The target was Rho GTPase-activating protein gacHH from Dictyostelium discoideum.

Target sequence (residues cited without a prefix): SNKESLPFRRDVIEKVINHLRENSLDTEGIFRLSGNMESVRGIVKSFAHGEPNLSFEVHNISNALKHYLRSLDPPLIPYEFFLMLLDARKNEDAETIRNIFWKIPSDNRVVLTLLVDLMVKISENSNVNKMNSKNLSIVFGPTILKPRTPTLDRMALMTETQLQCGIIQTFIEDFHYIF

Starting antibody Fv (heavy chain H: and light chain L:, each numbered sequentially): VH: EVQLVESGGDLVQPGGSLRLSCAASGFTFSTYWMNWVRQAPGKGLEWVSFISDSGSVIYYADSVKGRFTISRDNAKKSLYLQMTSLRAEDTAVYYCARDEWEYFDLWGQGTLVTVSS VL: EIVMTQSPATLSVSPGERATLSCRASQSVRSDLAWYQQKPGQAPRRLIYGASTRATGIPARFSGSGSGTEFTLTISSLQSEDFAIYYCQQYYDWPPTFGGGTKVEIK

Predicted complex (target, then binder):
């Protein structure tokens, strides 16, 4: 069950992202390939307690970061920005996406900037690691952006998820404009 | 060994429905993204649909959106394509394809769908 | 949607000779391009990914080159088992798209 929510710990996320920046850019399938589930659970616990344990293979660290971000409530991008971003993406309006980004609380903006910068660096080395912006957007779309009240309409959910992925892809591809 | 086996192809009338299945064996199905790709007789390849490992991310070709539904059952190591409102243009061999790094490294042998009056 | 155009539609080549197949994208796909071989009655087989990287088990006579919008598959010494249809596929953006194919026939 994913009922358990975890606290937003900016300092933990920064340490984990910095570790991955130093250790993951050459790693094939980073953020997409599985880790050892027992290790990943232990690492997520260390993040939640504020004492990140990074003495693991890099796939376990990347999977732990994804799991931690998925468990945040409120999510990394606070709920009130969800519909505005989806609408801006639907209209292919990068300028509005940029304007919305700069309204996000500063702690969240810093973390999001570091995370997307990591994704940009990974995608620039995709000939080695195999993770281009499209691949990363699939991994991260539903992870950091979610609605306060999930829709029960299957077609609407599908459309929302595609827009979530599109926002992440825009963040990566237009990083220097948006951030 | 490592393989994908499609089934469920049949002759159906326009407007009809059909469900395709793809059985995976020899690899950890639940960790792979999956696709359907079709090929009309004597024609080239056309991508149809994508589903992520958890099923949380789904894409369709514009030509099938609203009519086809991709799904997976990771416990049964199976991929599905529910087709409705079938048209003559849907006549094709349908392949399930394993998505390694956004290219398709493993393909089944295909199952033929014929839509004809 | 990114349109992939292959040429020629058909290529007649004698055994032992070089075959050169072209693939053009309507906009840059960087190096996110794969090549597939399809023999009659069979599913496609992946040959090349990343524009130039041979998949495991693919003979060295197959090589890929190019980036951006122009790509080439070269078969350096055509063998009898190489006559087939060859497709390029971009995986840069949604939807993934294939070229129309090049049929390689033995002259």
């Amino acid at each position: 069950s994913n009922k358990e929510s975890l606290p937003f710990r900016r300092d933990v996320i920064e340490k984990v992202i910095n570790h991955l920046r130093e250790n993951s850019l050459d790693t094939e399938g980073i953020f997409r390939l599985s880790g050892n589930m027992e290790s990943v659970r232990g690492i997520v616990k260390s993040f939640a307690h504020g004492e990140p344990n990074l003495s693991f293979e890099v796939h376990n660290i990347s999977n732990a970061l994804k799991h931690y971000l998925r468990s945040l409530d409120p999510p990394l991008i606070p709920y009130e920005f969800f519909l505005m971003l989806l609408d801006a993406r639907k209209n292919e309006d990068a300028e509005t996406i940029r304007n919305i980004f700069w309204k996000i609380p500063s702690d969240n903006r810093v973390v999001l900037t570091l995370l997307v910068d990591l994704m940009v660096k990974i995608s620039e080395n995709s000939n080695v690691n195999k993770m281009n912006s499209k691949n990363l957007s699939i991994v991260f779309g539903p992870t950091i952006l979610k609605p306060r009240t999930p829709t029960l309409d299957r077609m609407a959910l599908m459309t929302e998820t595609q827009l979530q992925c599109g926002i992440i892809q825009t963040f990566i591809e237009d990083f220097h404009y948006i951030f | 060994e490592v393989q994908l086996v499609e089934s469920g192809g049949d002759l159906v009338q326009p407007g009809g429905s059909l469900r395709l299945s793809c059985a995976a064996s020899g690899f950890t199905f639940s960790t792979y993204w999956m696709n359907w790709v079709r090929q009309a007789p004597g024609k080239g390849l056309e991508w149809v649909s994508f589903i992520s490992d958890s099923g949380s991310v789904i894409y369709y070709a514009d030509s099938v959106k609203g009519r086809f539904t991709i799904s997976r059952d990771n416990a049964k190591k199976s991929l599905y394509l529910q087709m409705t409102s079938l048209r003559a243009e849907d006549t094709a061999v349908y392949y399930c394809a394993r998505d390694e790094w956004e290219y398709f490294d493993l393909w089944g042998q295909g199952t033929l769908v014929t839509v004809s009056s | 949607e990114i349109v992939m155009t292959q040429s020629p539609a058909t290529l007649s080549v004698s055994p032992g000779e070089r075959a050169t197949l072209s693939c053009r994208a309507s906009q840059s796909v960087r190096s996110d391009l794969a090549w597939y071989q399809q023999k009659p009655g069979q599913a496609p087989r992946r040959l090349i990914y990343g524009a130039s990287t041979r998949a495991t088990g693919i003979p060295a006579r197959f090589s890929g080159s190019g980036s951006g919008t122009e790509f080439t598959l070269t078969i350096s010494s055509l063998q009898s088992e190489d006559f087939a249809i060859y497709y390029c596929q971009q995986y840069y953006d949604w939807p993934p798209t294939f070229g129309g194919g090049t049929k390689v026939e033995i002259k």

All structures and binding outcomes came from computation rather than measurement.

## Step 1

With H:Ser54 to Phe and L:Gly50 to Asp, predicted binding suffered relative to the starting design, which remained the template. L:Asp50 formed a salt bridge with Lys130, but neither serine nor phenylalanine at H:54 engaged the target steadily. H:Glu102 lost its hydrogen bond to the Asn135 backbone. Neither substitution could be blamed alone.

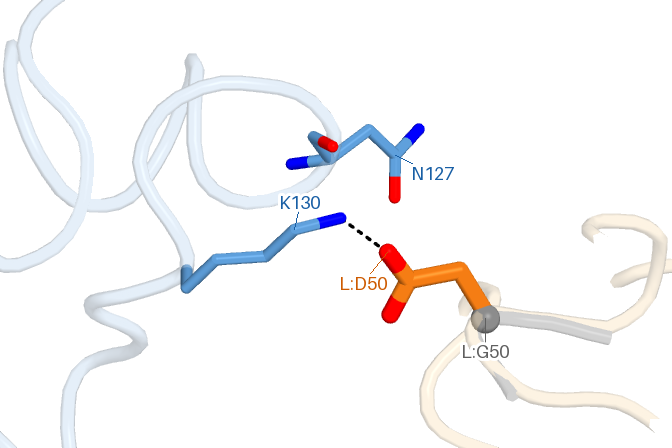
L:Gly50 to Asp near Asn127 and Lys130, with the old residue in gray, the new in orange and target residues in blue. Dashes in these pictures mark polar contacts in a single prediction; the text follows the consensus of the predictions, so the two can differ.

## Step 2

Benchmarked against the template, the variant with H:Asn35 to His, H:Ser54 to Asp and H:Gly55 to Ser ranked about equally for predicted binding. None of these positions held a lasting target contact before or after substitution, and the template was kept.

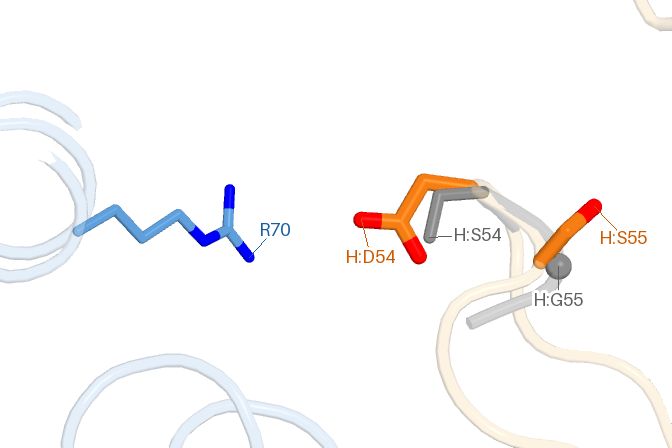
H:Ser54 to Asp and H:Gly55 to Ser, shown with Arg70.

## Step 3

Under H:Ser52 to Thr and L:Gly50 to Asp, modelled binding was essentially unaffected. Threonine, like serine, only grazed Ile138. L:Asp50 again paired with Lys130, while H:Trp101 lost contact with Met131 and H:Glu102 lost its bond to the Asn135 backbone. These losses may have offset the salt bridge, and the pair was not adopted.

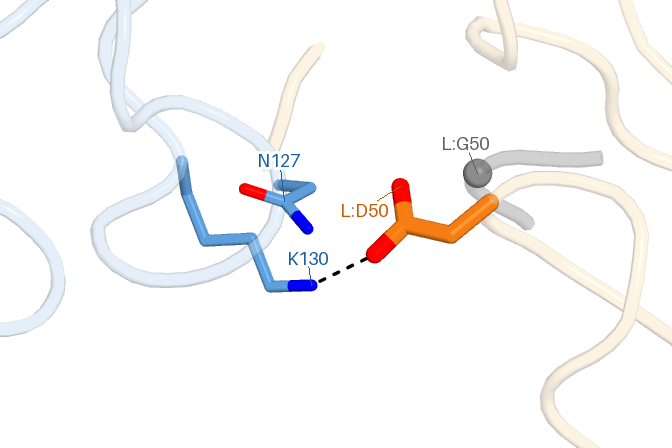
L:Gly50 to Asp, shown with Asn127 and Lys130.

## Step 4

The variant combining H:Asn35 to His, H:Glu102 to Asp, L:Asp32 to His and L:Tyr91 to Trp was predicted to bind worse and was set aside. H:Asp102 hydrogen-bonded to Asn132 and Asn135, L:Trp91 lay against Lys134 and Ile138, and H:His35 made no steady contact. L:His32 exchanged the aspartate's hydrogen bond to Asn132 for bonds to Ser133 and Glu173.

The antibody also shifted on the target, with H:Phe50 losing Ile138 and H:Val57 losing Ile138 and Cys165. This lost hydrophobic packing plausibly outweighed the new contacts.

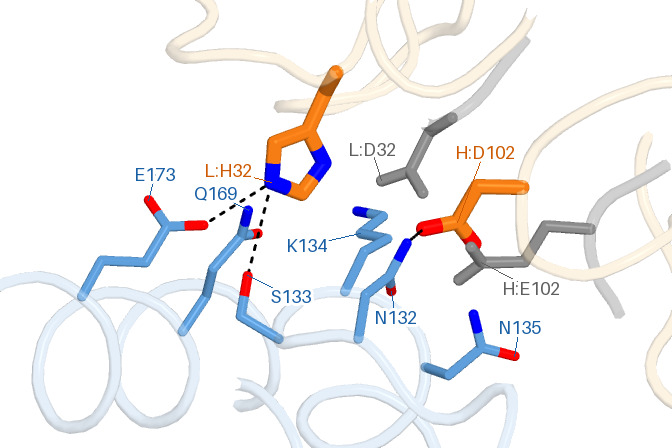
H:Glu102 to Asp and L:Asp32 to His, shown with Asn132 through Asn135, Gln169 and Glu173.

## Step 5

In brief, the prediction for L:Tyr91 to Trp alone was slightly worse. Tyrosine had only brushed Asn132 and Lys134, whereas the larger indole rested on Lys134. However, H:Trp101 lost Leu33 and Met131, and H:Glu102 lost its bond to the Asn135 backbone, suggesting that the added bulk disturbed CDR-H3. The template stayed unchanged.

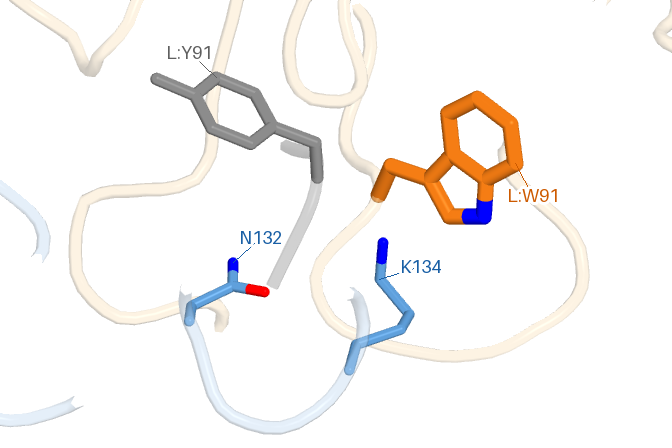
L:Tyr91 to Trp, shown with Asn132 and Lys134.

## Step 6

The predicted affinity conferred by H:Glu102 to Asp, H:Tyr103 to Ala, L:Gly50 to Asp and L:Tyr91 to Trp exceeded that of the template, and all four were carried forward. Where glutamate had packed against Lys134, the shorter H:Asp102 formed a salt bridge with it and hydrogen-bonded to Asn132 and Asn135. L:Trp91 engaged Lys134 through packing and a backbone hydrogen bond, and L:Asp50 paired with Lys130. H:Trp101 gave up Arg32 and Met131.

Neither residue at H:103 contacted the target steadily. The smaller CDR-H3 side chains may have made room for L:Trp91, although no single contribution was isolated.

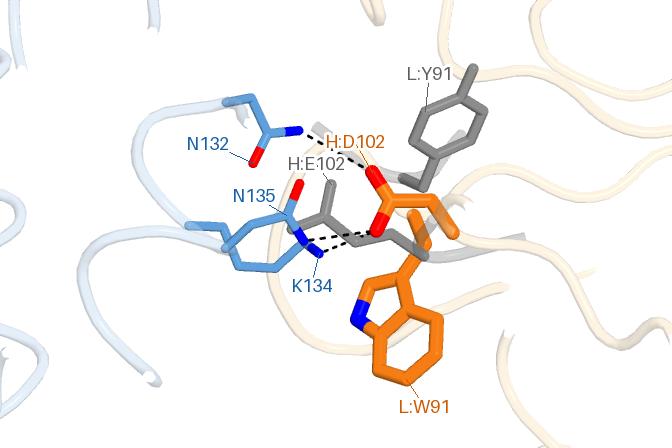
H:Glu102 to Asp and L:Tyr91 to Trp, shown with Asn132, Lys134 and Asn135.

## Step 7

With H:Asn35 to His, H:Ser54 to Asp and H:Glu100 to Lys, computed binding was about the same, and the template was retained. H:Asp54 gained a salt bridge to Arg70, while H:35 and H:100 remained without stable contacts. Gains elsewhere, including backbone hydrogen bonds to Arg154, were perhaps cancelled as H:Asp102 lost its bond to Asn132, H:Ile58 its bond to Gln162 and L:Trp94 its packing against Lys134.

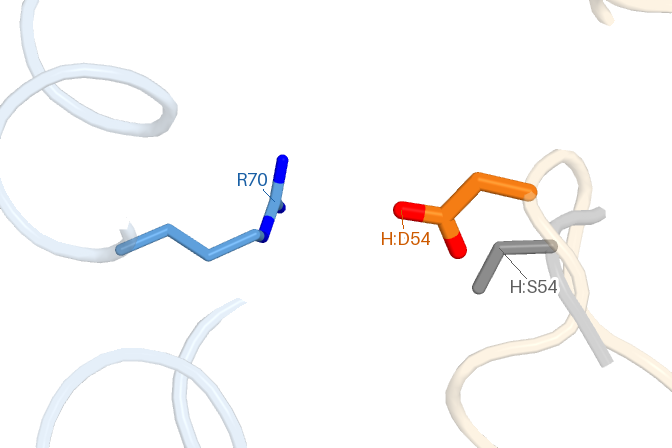
H:Ser54 to Asp, shown with Arg70.

## Step 8

Against the template, the variant with H:Asp102 to Glu, H:Ala103 to Tyr and L:Trp91 to Tyr ranked far lower for predicted binding and was discarded. These reversions left only L:Asp50 from step 6. H:Glu102 still bonded to Asn132 and Asn135 but lacked the salt bridge to Lys134, which L:Tyr91 scarcely reached. Renewed CDR-H3 contacts with Arg32 did not compensate. The three positions therefore mattered as a group, probably through their hold on Lys134.

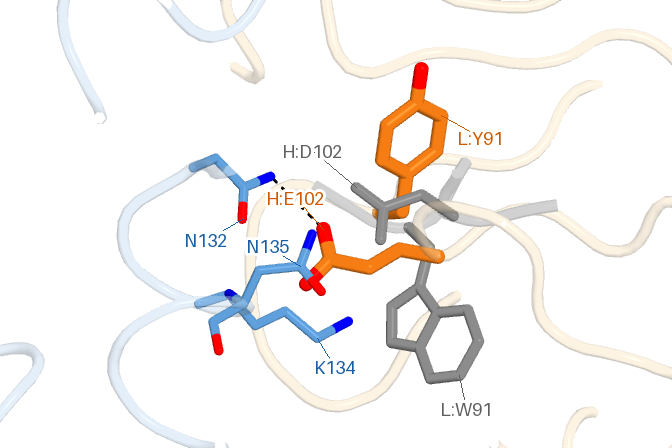
H:Asp102 to Glu and L:Trp91 to Tyr, shown with Asn132, Lys134 and Asn135.

## Step 9

Under H:Asn35 to His and H:Ser54 to Asp, predicted binding was better, and this variant became the template. H:His35 made no steady contact and H:Asp54 only skimmed Arg70, so direct contacts explained little. New packing of L:Trp91 against Ile138 may have helped. The same pair had brought no gain in steps 2 and 7, suggesting that its effect depended on the accompanying residues.

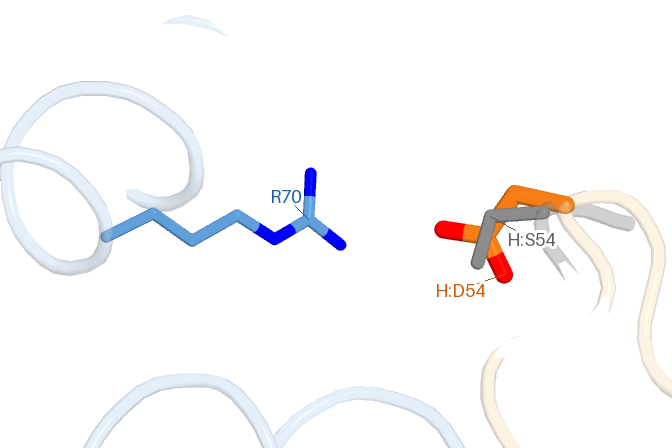
H:Ser54 to Asp, shown with Arg70.

## Step 10

The variant with H:Glu100 to Lys and L:Asp50 to Tyr was expected to bind about as well as the template and was not adopted. L:Tyr50 replaced the Lys130 salt bridge with packing against Asn127 and Lys130, whose long aliphatic stem can support an aromatic ring. H:Lys100 came marginally within reach of Arg32. L:Arg30 gained hydrogen bonds to the Ser123 and Glu124 backbones, while H:Asp99 lost its backbone bond to Arg32.

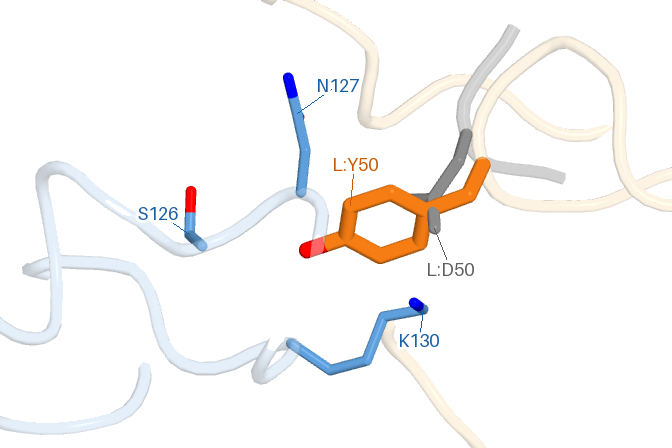
L:Asp50 to Tyr, shown with Ser126, Asn127 and Lys130.

## Step 11

In a word, the prediction for H:Ser56 to Trp with H:Tyr59 to Gln was worse. Serine had lightly touched Pro142 and Thr161, whereas tryptophan lay against Arg70 and Pro142. H:Gln59 kept the contact with Gln162. H:Asp54 gained a salt bridge to Arg70, and H:Asp99 lost its backbone bond to Arg32. The contacts did not clearly explain the decline, which could have reflected bulk at H:56 or the missing ring at H:59. Both substitutions were dropped.

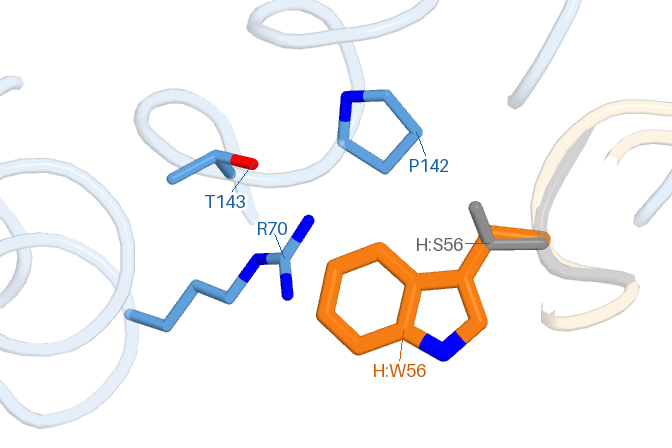
H:Ser56 to Trp, shown with Arg70, Pro142 and Thr143.

## Step 12

The computed affinity conferred by H:Gly66 to Asp and L:Ala34 to His roughly equalled that of the template, which was kept. The framework residue H:Asp66 rested on Met155, which glycine had hardly reached, and L:34 had no steady contact either way. H:Trp101 gained a hydrogen bond to Glu28 and packing against Arg32, possibly balanced by lost bonds from H:Asp99 to Arg32 and from L:Asp32 to Asn132.

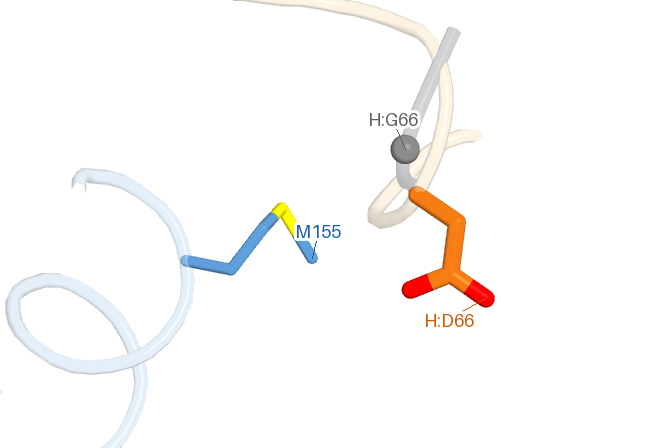
H:Gly66 to Asp, shown with Met155.

## Step 13

With H:Gly66 to Asp, H:Glu100 to Lys and L:Asp50 to Tyr, predicted binding improved slightly, and all three entered the template. L:Tyr50 again traded the salt bridge for packing against Asn127 and Lys130. H:Lys100 held no steady contact, and H:Asp66, like glycine, only grazed Met155. That aspartate alone distinguished this variant from step 10, but its contacts did not account for the small gain.

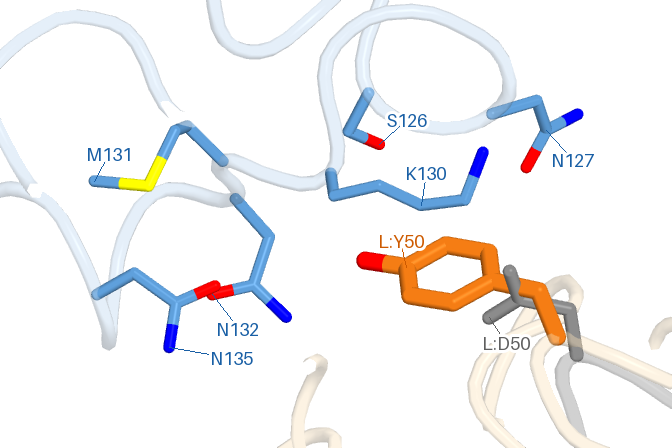
L:Asp50 to Tyr, shown with Ser126, Asn127, Lys130, Met131, Asn132 and Asn135.

## Step 14

Benchmarked against the template, the H:Trp33 to Glu variant ranked far lower for predicted binding and was rejected. This CDR-H1 tryptophan had spanned Arg32, Asn135 and Ile138, whereas glutamate offered only a salt bridge to Arg32. H:Ile58 also lost its bond to Gln162, L:Asp93 its bond to Gln169 and L:Trp94 its packing against Lys134. Charge pairing apparently could not replace the broad indole surface.

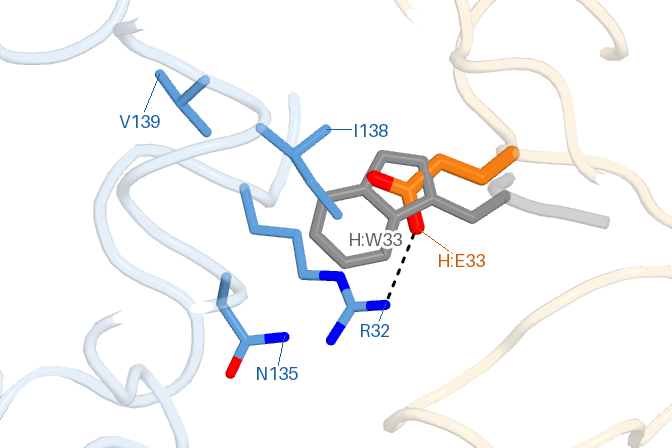
H:Trp33 to Glu, shown with Arg32, Asn135, Ile138 and Val139.

## Final design

The best design was that of step 13, predicted to bind far better than the start and with a confidently modelled interface. It had acquired H:His35, H:Asp54, H:Asp66, H:Lys100, H:Asp102, H:Ala103, L:Tyr50 and L:Trp91.

Final sequence: VH: EVQLVESGGDLVQPGGSLRLSCAASGFTFSTYWMHWVRQAPGKGLEWVSFISDDGSVIYYADSVKDRFTISRDNAKKSLYLQMTSLRAEDTAVYYCARDKWDAFDLWGQGTLVTVSS VL: EIVMTQSPATLSVSPGERATLSCRASQSVRSDLAWYQQKPGQAPRRLIYYASTRATGIPARFSGSGSGTEFTLTISSLQSEDFAIYYCQQWYDWPPTFGGGTKVEIK

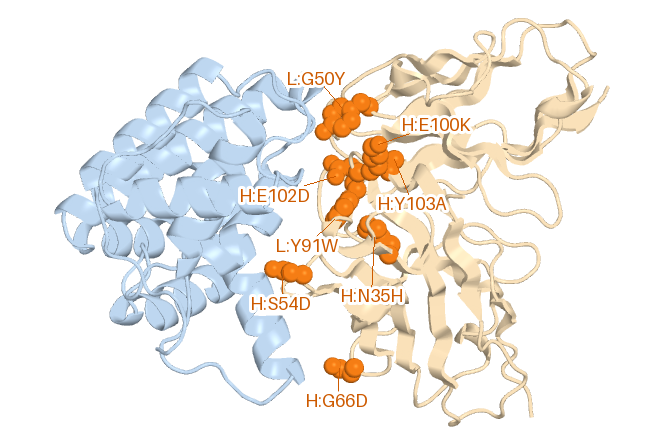
The final complex, with the target in pale blue, the binder in pale orange and side chains differing from the start as orange spheres.

The predictions favored aromatic packing and a short acidic side chain around the target's Asn132 to Ile138 segment. H:Trp33 covered Arg32, Asn135 and Ile138, while H:Asp102, L:Trp91 and L:Trp94 held Lys134, and L:Asp32 bonded to Asn132. H:Asp102 and L:Trp91 were favored as a set with the small H:Ala103. The flanking contacts were largely made by hydrophobic side chains: H:Phe50 and H:Val57 at Ile138, H:Ile58 and H:Tyr60 at Met158, and H:Trp101 at Leu33 and Lys130. Near Lys130, L:50 accepted either aspartate or tyrosine.

The predictions disfavored exchanging H:Trp33 for an acid and, mildly, introducing L:Trp91 alone. Combinations that shifted CDR-H2 off Ile138, or paired a bulky H:56 with loss of the H:Tyr59 ring, also fared worse. An added salt bridge was not by itself a reliable sign of better predicted binding.